The starting design is a 90-residue minibinder set against a bacterial YopX domain-containing protein. Its third helix lies across the target's strands and loops, while the loop before that helix runs alongside one strand.

Target: MGKKWPTNENIHIGGIFKETFRDECGSSCAFYQVVGKRAKTLVELRPIRGEDFVDETCNLGLGQVLVRPLPGQFFEDAEIITVGVCTPSAIDGRNWLHGRGEDSWRCFSEMRDGEIAHLSGYDGFYAIDKLKKEGKLPS

Starting design: MSKKEQYLELAKKFMEEKAAQGLSNEEIMVQLVKYLHKQGYKFKLKNGKILDEEEAVVFMHVYLYENADDDPSKEEFIEIILDFLKKVLR

This is the structural model for those sequences.
Amino acid sequence: MGKKWPTNENIHIGGIFKETFRDECGSSCAFYQVVGKRAKTLVELRPIRGEDFVDETCNLGLGQVLVRPLPGQFFEDAEIITVGVCTPSAIDGRNWLHGRGEDSWRCFSEMRDGEIAHLSGYDGFYAIDKLKKEGKLPS
Amino acid sequence: MSKKEQYLELAKKFMEEKAAQGLSNEEIMVQLVKYLHKQGYKFKLKNGKILDEEEAVVFMHVYLYENADDDPSKEEFIEIILDFLKKVLR
């Protein structure tokens, strides 16, 4: 009888997960959608596109760049990644997934309906420039 | 004494006190992460990724699953978490 890893029974096909990379310069995030399950403990993720927008009511009118996932909008040719299931958060019951092998430094948090993420630092500036070029913010 | 040795001693003392109070392993991990953040420490991986409090707890769980017996003693639990902190705490 081996170690008792959490099972994938509560992870739903089509579920959305966020990966955040944070350092001293800021943060960025990527979104993934569950496309399969393997064995009783593994989940298959595909990266999906996100959409940037600005909430101008934040930061005393300076705005906040937000990102929401776009379900079903997969990147072509992006590799499916196989990840393990973690014990749900003791804080809020949220499901978490963890990378394996060379991806062992990666973890993924479940996104609830309507939940959004935000960007800061370099990625926030890049998102603002993109929105300006698309005509969604003044130049 | 190095700063690394100092925070490992703080972490060990904190966990021993919480274990003596009867807290579960999960409760200890969550409270330890909050405590170390209050002390000004960060959880940083070799590639520069900084873990927030929830991520740090997730990584602690994974480390326990990979390195502990199915039902570790409190002493074993504390030792394994200290080993994890040696790798990530700054």
């Amino acid at each position: 009888m081996g170690k008792k890893w959490p099972t994938n029974e509560n992870i739903h096909i089509g579920g959305i997960f966020k990966e955040t990379f944070r350092d001293e310069c800021g943060s960025s995030c990527a979104f993934y959608q569950v496309v399969g399950k393997r064995a009783k403990t593994l989940v298959e993720l595909r990266p999906i596109r996100g959409e940037d927008f600005v909430d101008e009511t934040c930061n005393l009118g300076l705005g906040q760049v937000l990102v929401r996932p776009l379900p079903g909008q997969f990147f072509e040719d992006a590799e499916i990644i196989t990840v393990g299931v973690c014990t749900p958060s003791a804080i809020d019951g949220r499901n978490w997934l963890h990378g394996r092998g060379e991806d062992s430094w990666r973890c993924f948090s479940e996104m609830r309906d309507g939940e959004i993420a935000h960007l800061s630092g370099y990625d926030g500036f890049y998102a603002i420039d993109k929105l300006k070029k698309e005509g969604k913010l003044p130049s | 004494m190095s700063k690394k040795e100092q925070y490992l001693e703080l972490a060990k003392k904190f966990m021993e006190e919480k274990a003596a109070q009867g807290l579960s392993n999960e409760e200890i991990m969550v409270q330890l992460v909050k405590y170390l953040h209050k002390q000004g420490y960060k959880f940083k991986l070799k590639n520069g990724k900084i873990l927030d409090e929830e991520e740090a707890v997730v990584f602690m769980h994974v480390y326990l699953y990979e390195n502990a017996d199915d039902d570790p003693s409190k002493e074993e639990f504390i030792e394994i978490i200290l080993d994890f902190l040696k790798k990530v705490l700054r």

On the binder's loop, I50 forms backbone hydrogen bonds with target R22. Along helix 3, E55, V58 and F59 meet target W96, W105 and C107, and Y65 reaches the target's N-terminal region.

All structures and outcomes here are computational predictions, not assay results. Each step mutates the binder's current lead, initially the starting design, and is compared with it.

## Step 1

How would you describe the impact of L45E/N47D/D52N on binding?

Result: Strongly negative, most likely. No reliable pose emerges. Loop residues L45 and N47 lay by target W105, where acids may fit poorly, and N52 lacks the charge that paired D52 with target R22.

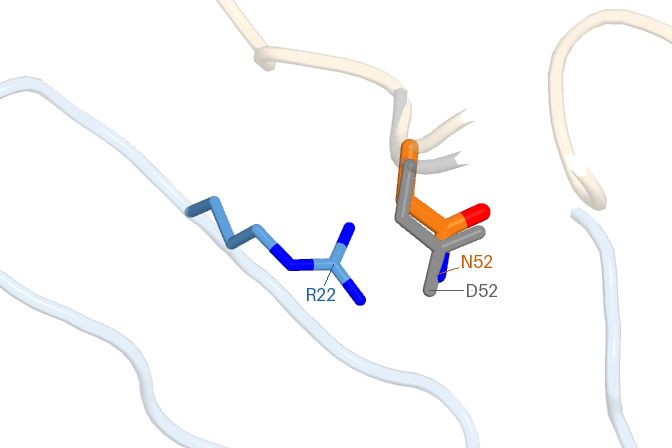
D52N beside target R22, with the old side chain gray, the new one orange and target residues blue. These views use one predicted model apiece and draw its polar contacts as dashes; the text goes by what most predictions agree on, which may be fewer bonds.

## Step 2

Does K44S/E55L/V62F confer improved recognition of the target?

Result: No, predicted recognition worsens greatly. The complex cannot be modelled with confidence. K44 and E55 formed salt bridges to target E24 and R22, which neither replacement can make, and phenylalanine adds bulk where V62 met target H98.

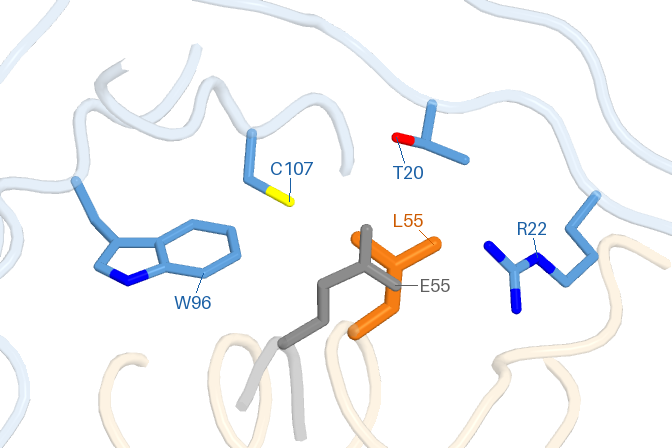
E55L with target T20, R22, W96 and C107.

## Step 3

Would K49L/E54D/V58K help or hurt the interaction with the target?

Result: Hurt, the prediction says. L49 preserves the contacts with target F21 and W105, and D54 hydrogen-bonds to target S89 but remains near the like-charged target D92. K58 brings charge against target W96 and C107, while E55 loses both, perhaps displaced.

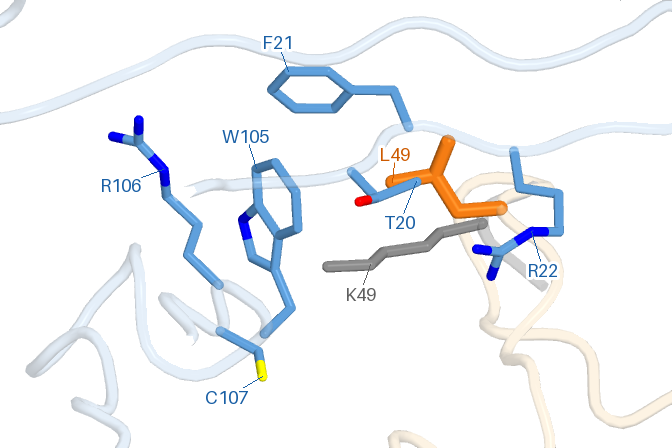
K49L with target F21, W105 and nearby residues.

## Step 4

Is complex formation with the target favoured or disfavoured by K44L/Y65E/D70E?

Result: Strongly disfavoured in the model. L44 gives up the salt bridge to target E24. E65 retains a backbone hydrogen bond to target K3 but loses tyrosine's contacts with target W5, P6 and T87, suggesting that this site needs nonpolar surface. Position 70 only grazes the target either way.

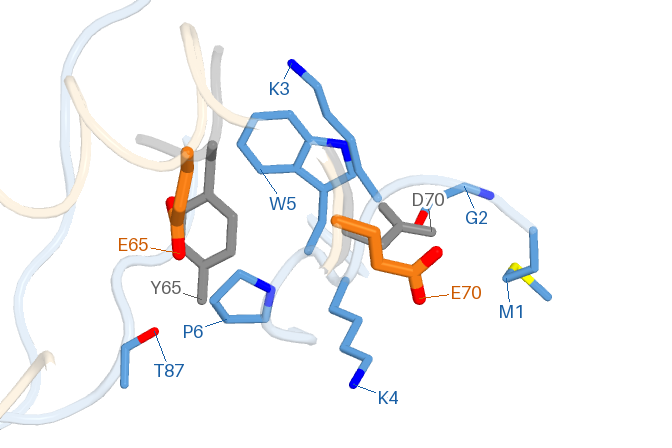
Y65E/D70E with target K3, W5, P6, T87 and neighbours.

## Step 5

What is the impact of K49E/Y65W/A68E on binding?

Result: Very negative, most likely. With no dependable pose, the cause is uncertain. An acid replaces the lysine lying against target F21 and W105, while larger side chains at 65 and 68 could crowd the target's N-terminal loop.

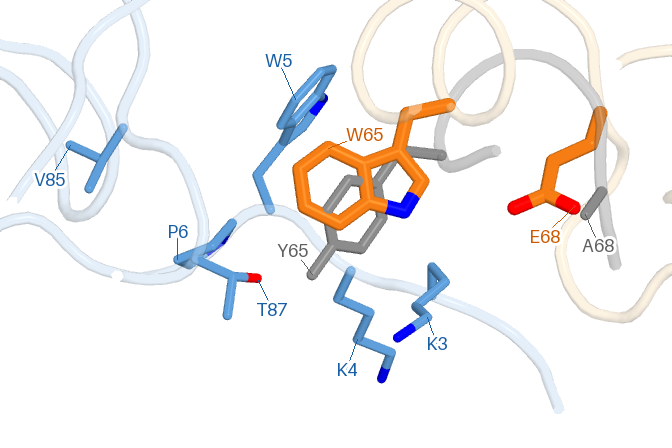
Y65W/A68E with target K3, K4, W5 and neighbours.

## Step 6

Does K34Y/K46P/E54N improve recognition of the target?

Result: Yes, predicted recognition improves, and this becomes the current lead. On helix 3, E54 sat near another acid, target D92. Neutral N54 hydrogen-bonds to target D92 and S89 and rests against target I91 and W96. Y34 on helix 2 newly reaches target I91, while P46 makes no lasting contact. Relieved repulsion and added packing may both contribute.

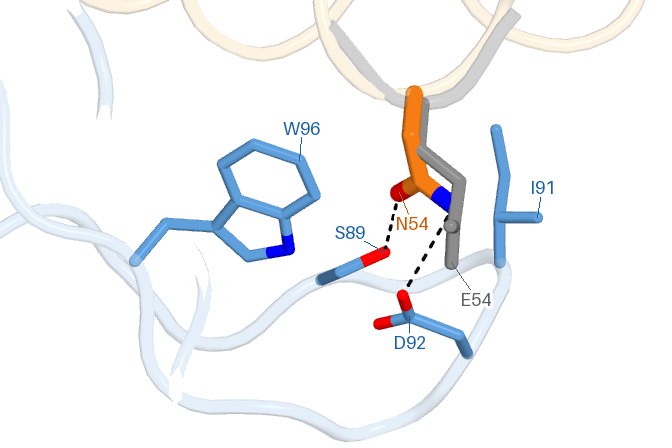
E54N with target S89, I91, D92 and W96.

## Step 7

Would D52Y/E55G/F59M help or hurt the interaction?

Result: Hurt badly, by prediction. No credible pose is found. Both acids that paired with target R22 disappear, glycine may loosen helix 3, and methionine replaces the ring that lay against target W105, R106 and C107.

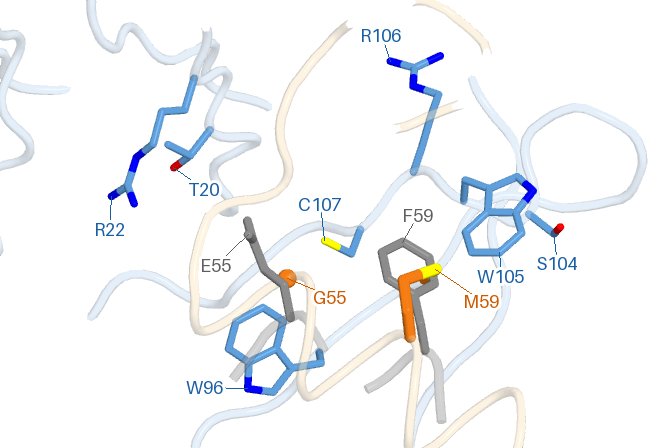
E55G/F59M with target R22, W96, W105, C107 and neighbours.

## Step 8

Is complex formation favoured or disfavoured by L45N/I50K/F59A?

Result: Heavily disfavoured, as computed. A59 no longer reaches target W105, R106 or C107, probably leaving a gap. N45 still touches target W105, but with a polar group. K50 keeps the backbone pairing with target R22 yet loses a second hydrogen bond there and its contact with target E24.

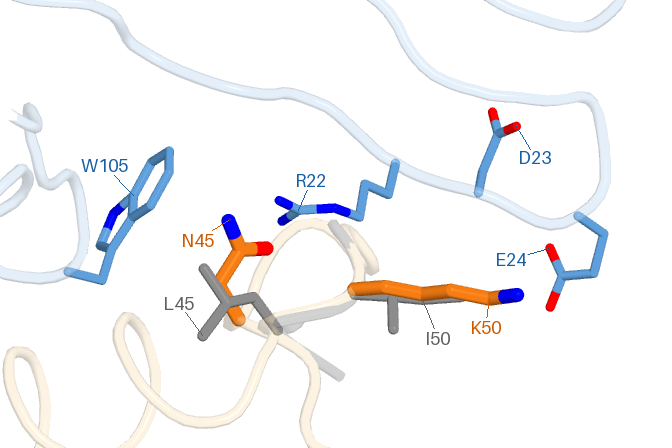
L45N/I50K with target R22, D23, E24 and W105.

## Step 9

How would you describe the effect of K49Y/L51G/E55Q on binding?

Result: Strongly negative, most likely. Q55 still sits against target W96 and C107 but cannot form the salt bridge to target R22. Y49 trades a hydrogen bond to target T20 for contact with target R22, and G51 may make the loop too flexible. Binder K44 also loses target E24.

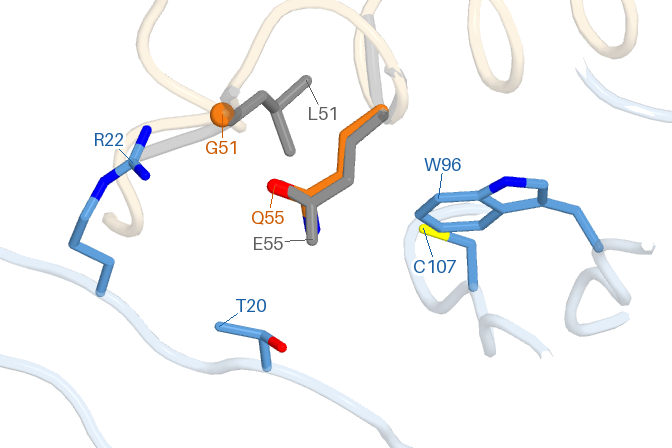
L51G/E55Q with target T20, R22, W96 and C107.

## Step 10

Does L45P/E55R/K87M confer better recognition of the target?

Result: No, modelled recognition is far worse. The binder cannot be placed reliably. R55 would bring positive charge toward target R22, and proline may distort the loop where L45 met target W105. K87, on helix 4, had no stable contact to lose.

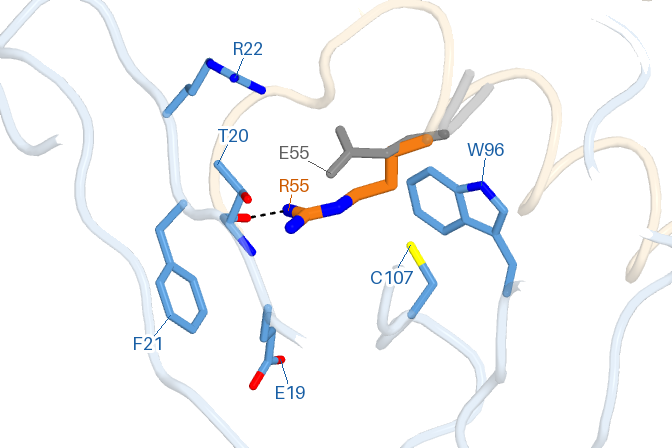
E55R with target R22, W96, C107 and neighbours.

## Step 11

Would F59W/E66P/D70E help or hurt the interaction?

Result: Hurt considerably, in the prediction. W59 reaches target H98 and S104 and hydrogen-bonds to the backbone of target W105, but leaves target C107. P66 still touches target W5, though proline may disrupt helix 3. E70 loses aspartate's contacts with target G2 and K3.

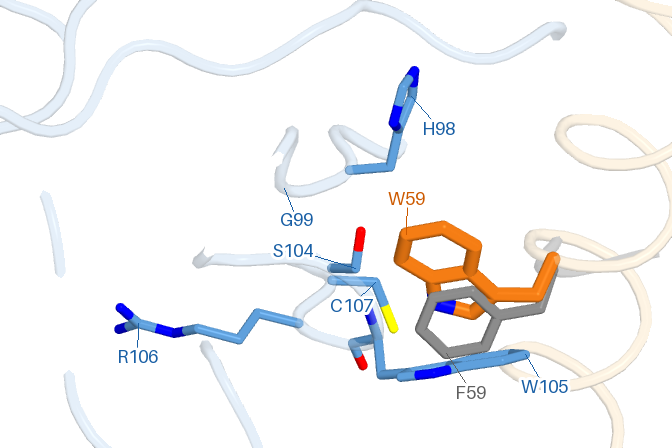
F59W with target H98, S104, W105, R106 and neighbours.

## Step 12

Is complex formation favoured or disfavoured by F59Y/D69W/V88T?

Result: Strongly disfavoured, the model suggests. Y59 adds a hydrogen bond to the backbone of target W105 but loses target R106, and E55 slips off target C107. T88 gives up valine's contact with target W105, and W69 finds no partner. Lost packing may outweigh the new bond.

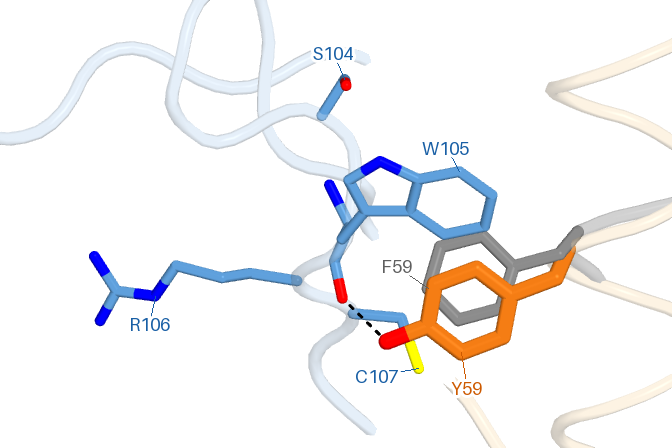
F59Y with target S104, W105, R106 and C107.

## Step 13

What impact does E27Q/F59L/Y65M have on binding?

Result: Positive, most likely, and this is the new lead. L59 keeps nonpolar contact with target W105 and C107. M65 lies against target W5 and bonds to target K3 through its backbone, giving up tyrosine's hydrogen bonds to target W5. Q27 stays off the interface. Binder V57 gains target I91, but E55 loses its salt bridge, so the contacts do not readily explain the improvement.

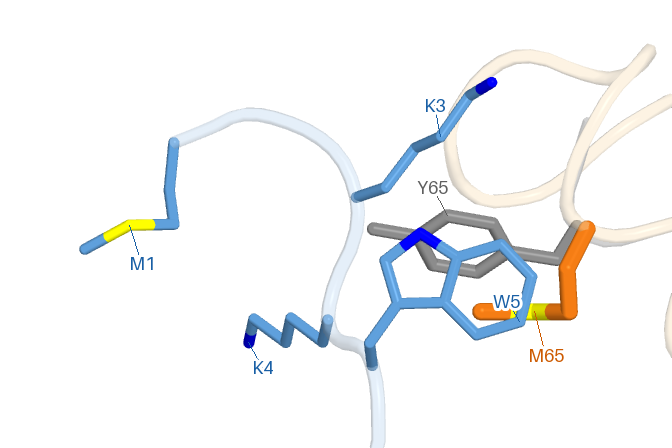
Y65M with target M1, K3, K4 and W5.

## Step 14

Does N54Q/E55D/L59A improve recognition of the target?

Result: No, predicted recognition falls sharply. No trustworthy pose remains. The longer Q54 may miss asparagine's hydrogen bonds to target S89 and D92, while shorter side chains at 55 and 59 would cover less of target W96, W105 and C107.

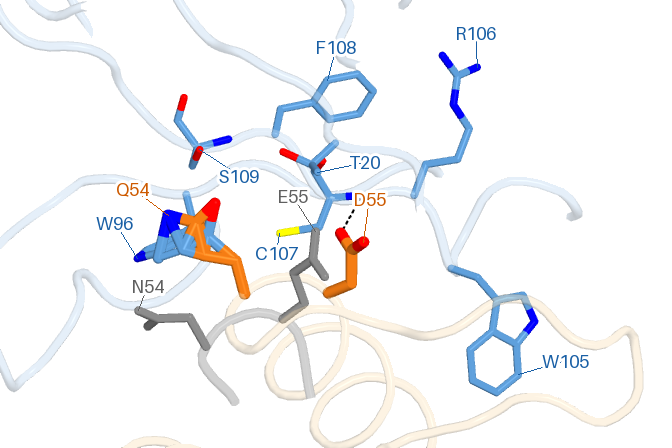
N54Q/E55D with target W96, W105, C107 and neighbours.

## Step 15

Would Y7G/L45Y/D70N help or hurt the interaction?

Result: Help, by prediction, and the lead takes on all three mutations. Y45 offers target W105 an aromatic partner, and N70 turns a glancing contact into a hydrogen bond with the backbone of target G2. G7 lies away from the interface. Binder K42 gains a salt bridge to target E24 and K49 engages target W105, which F84 and K87 leave. No single mutation can be credited.

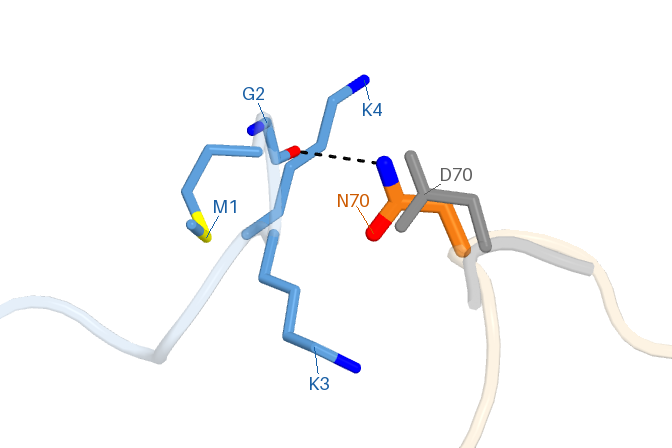
D70N with target M1, G2, K3 and K4.

## Step 16

Is complex formation favoured or disfavoured by E26A/L59Y/M65F?

Result: Greatly disfavoured in the model. Y59 gains hydrogen bonds to the backbone of target W105 and C107, but A26 loses target A90, and F65 keeps target W5 without the bond to target K3. Binder K42 and K49 also lose their new bonds. The bulkier rings may shift the binder's seating.

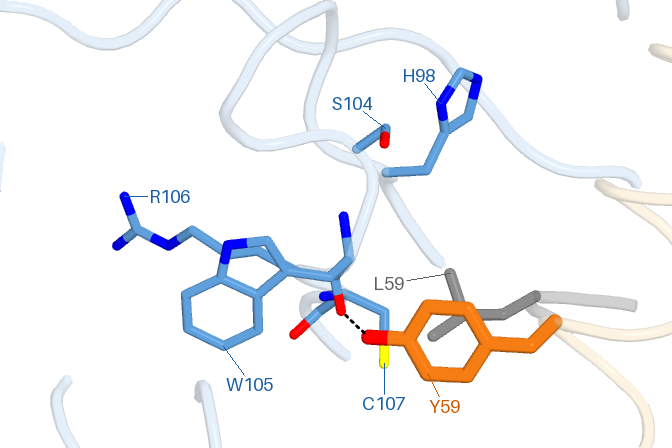
L59Y with target H98, S104, W105, R106 and C107.

## Step 17

How would you describe the impact of K44E/V58I/N70Q on binding?

Result: Negligible, most likely, so the lead is unchanged. E44 replaces a salt bridge with a like charge near target E24, and Q70 loses the hydrogen bond to target G2. I58 keeps target C86 and W96 and adds target S89, which may compensate.

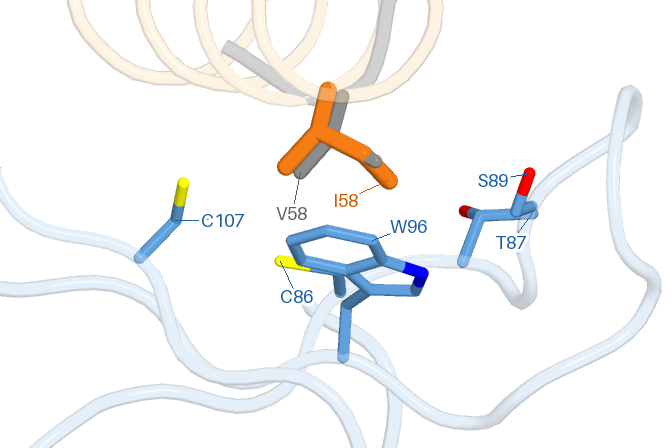
V58I with target C86, T87, S89, W96 and C107.

## The final design

The best design combines steps 6, 13 and 15, carrying Y7G/E27Q/K34Y/L45Y/K46P/E54N/F59L/Y65M/D70N. It is predicted to bind far better than the start, with a confidently modelled interface.

Final design: MSKKEQGLELAKKFMEEKAAQGLSNEQIMVQLVYYLHKQGYKFKYPNGKILDENEAVVLMHVYLMENADNDPSKEEFIEIILDFLKKVLR

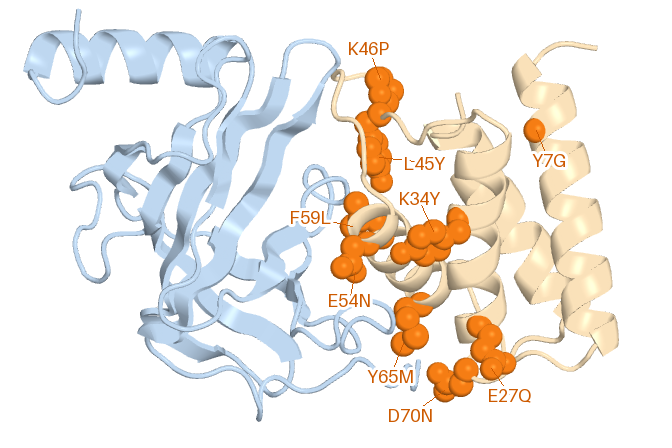
The final complex, with the target pale blue, the binder pale orange and side chains that differ from the start as orange spheres.

## What this target wants

The predictions favour nonpolar cover for the target's tryptophans: tyrosine at binder position 45 and leucine at 59 against target W105, valine or perhaps isoleucine at 58 against target W96, and methionine at 65 against target W5. Binder V30, Y34 and V57 cover target I91.

For polar contacts, they favour binder D52 and E55, both paired with target R22 in the final model, alongside the backbone pairing from I50. Neutral N54 suits target S89 and D92, and N70 reaches target G2. Binder lysines 42 and 44 meet target E24, although K44 appears replaceable in at least one combination.

Mutations always came in groups, so the cautions are inferences. Avoid replacing E55, since every design that did so fared far worse. Avoid an acid at 54 or 65, lysine at 58 and proline in helix 3. At 59, alanine appears too small, and the extra hydrogen bonds from tyrosine or tryptophan never came with better predicted binding.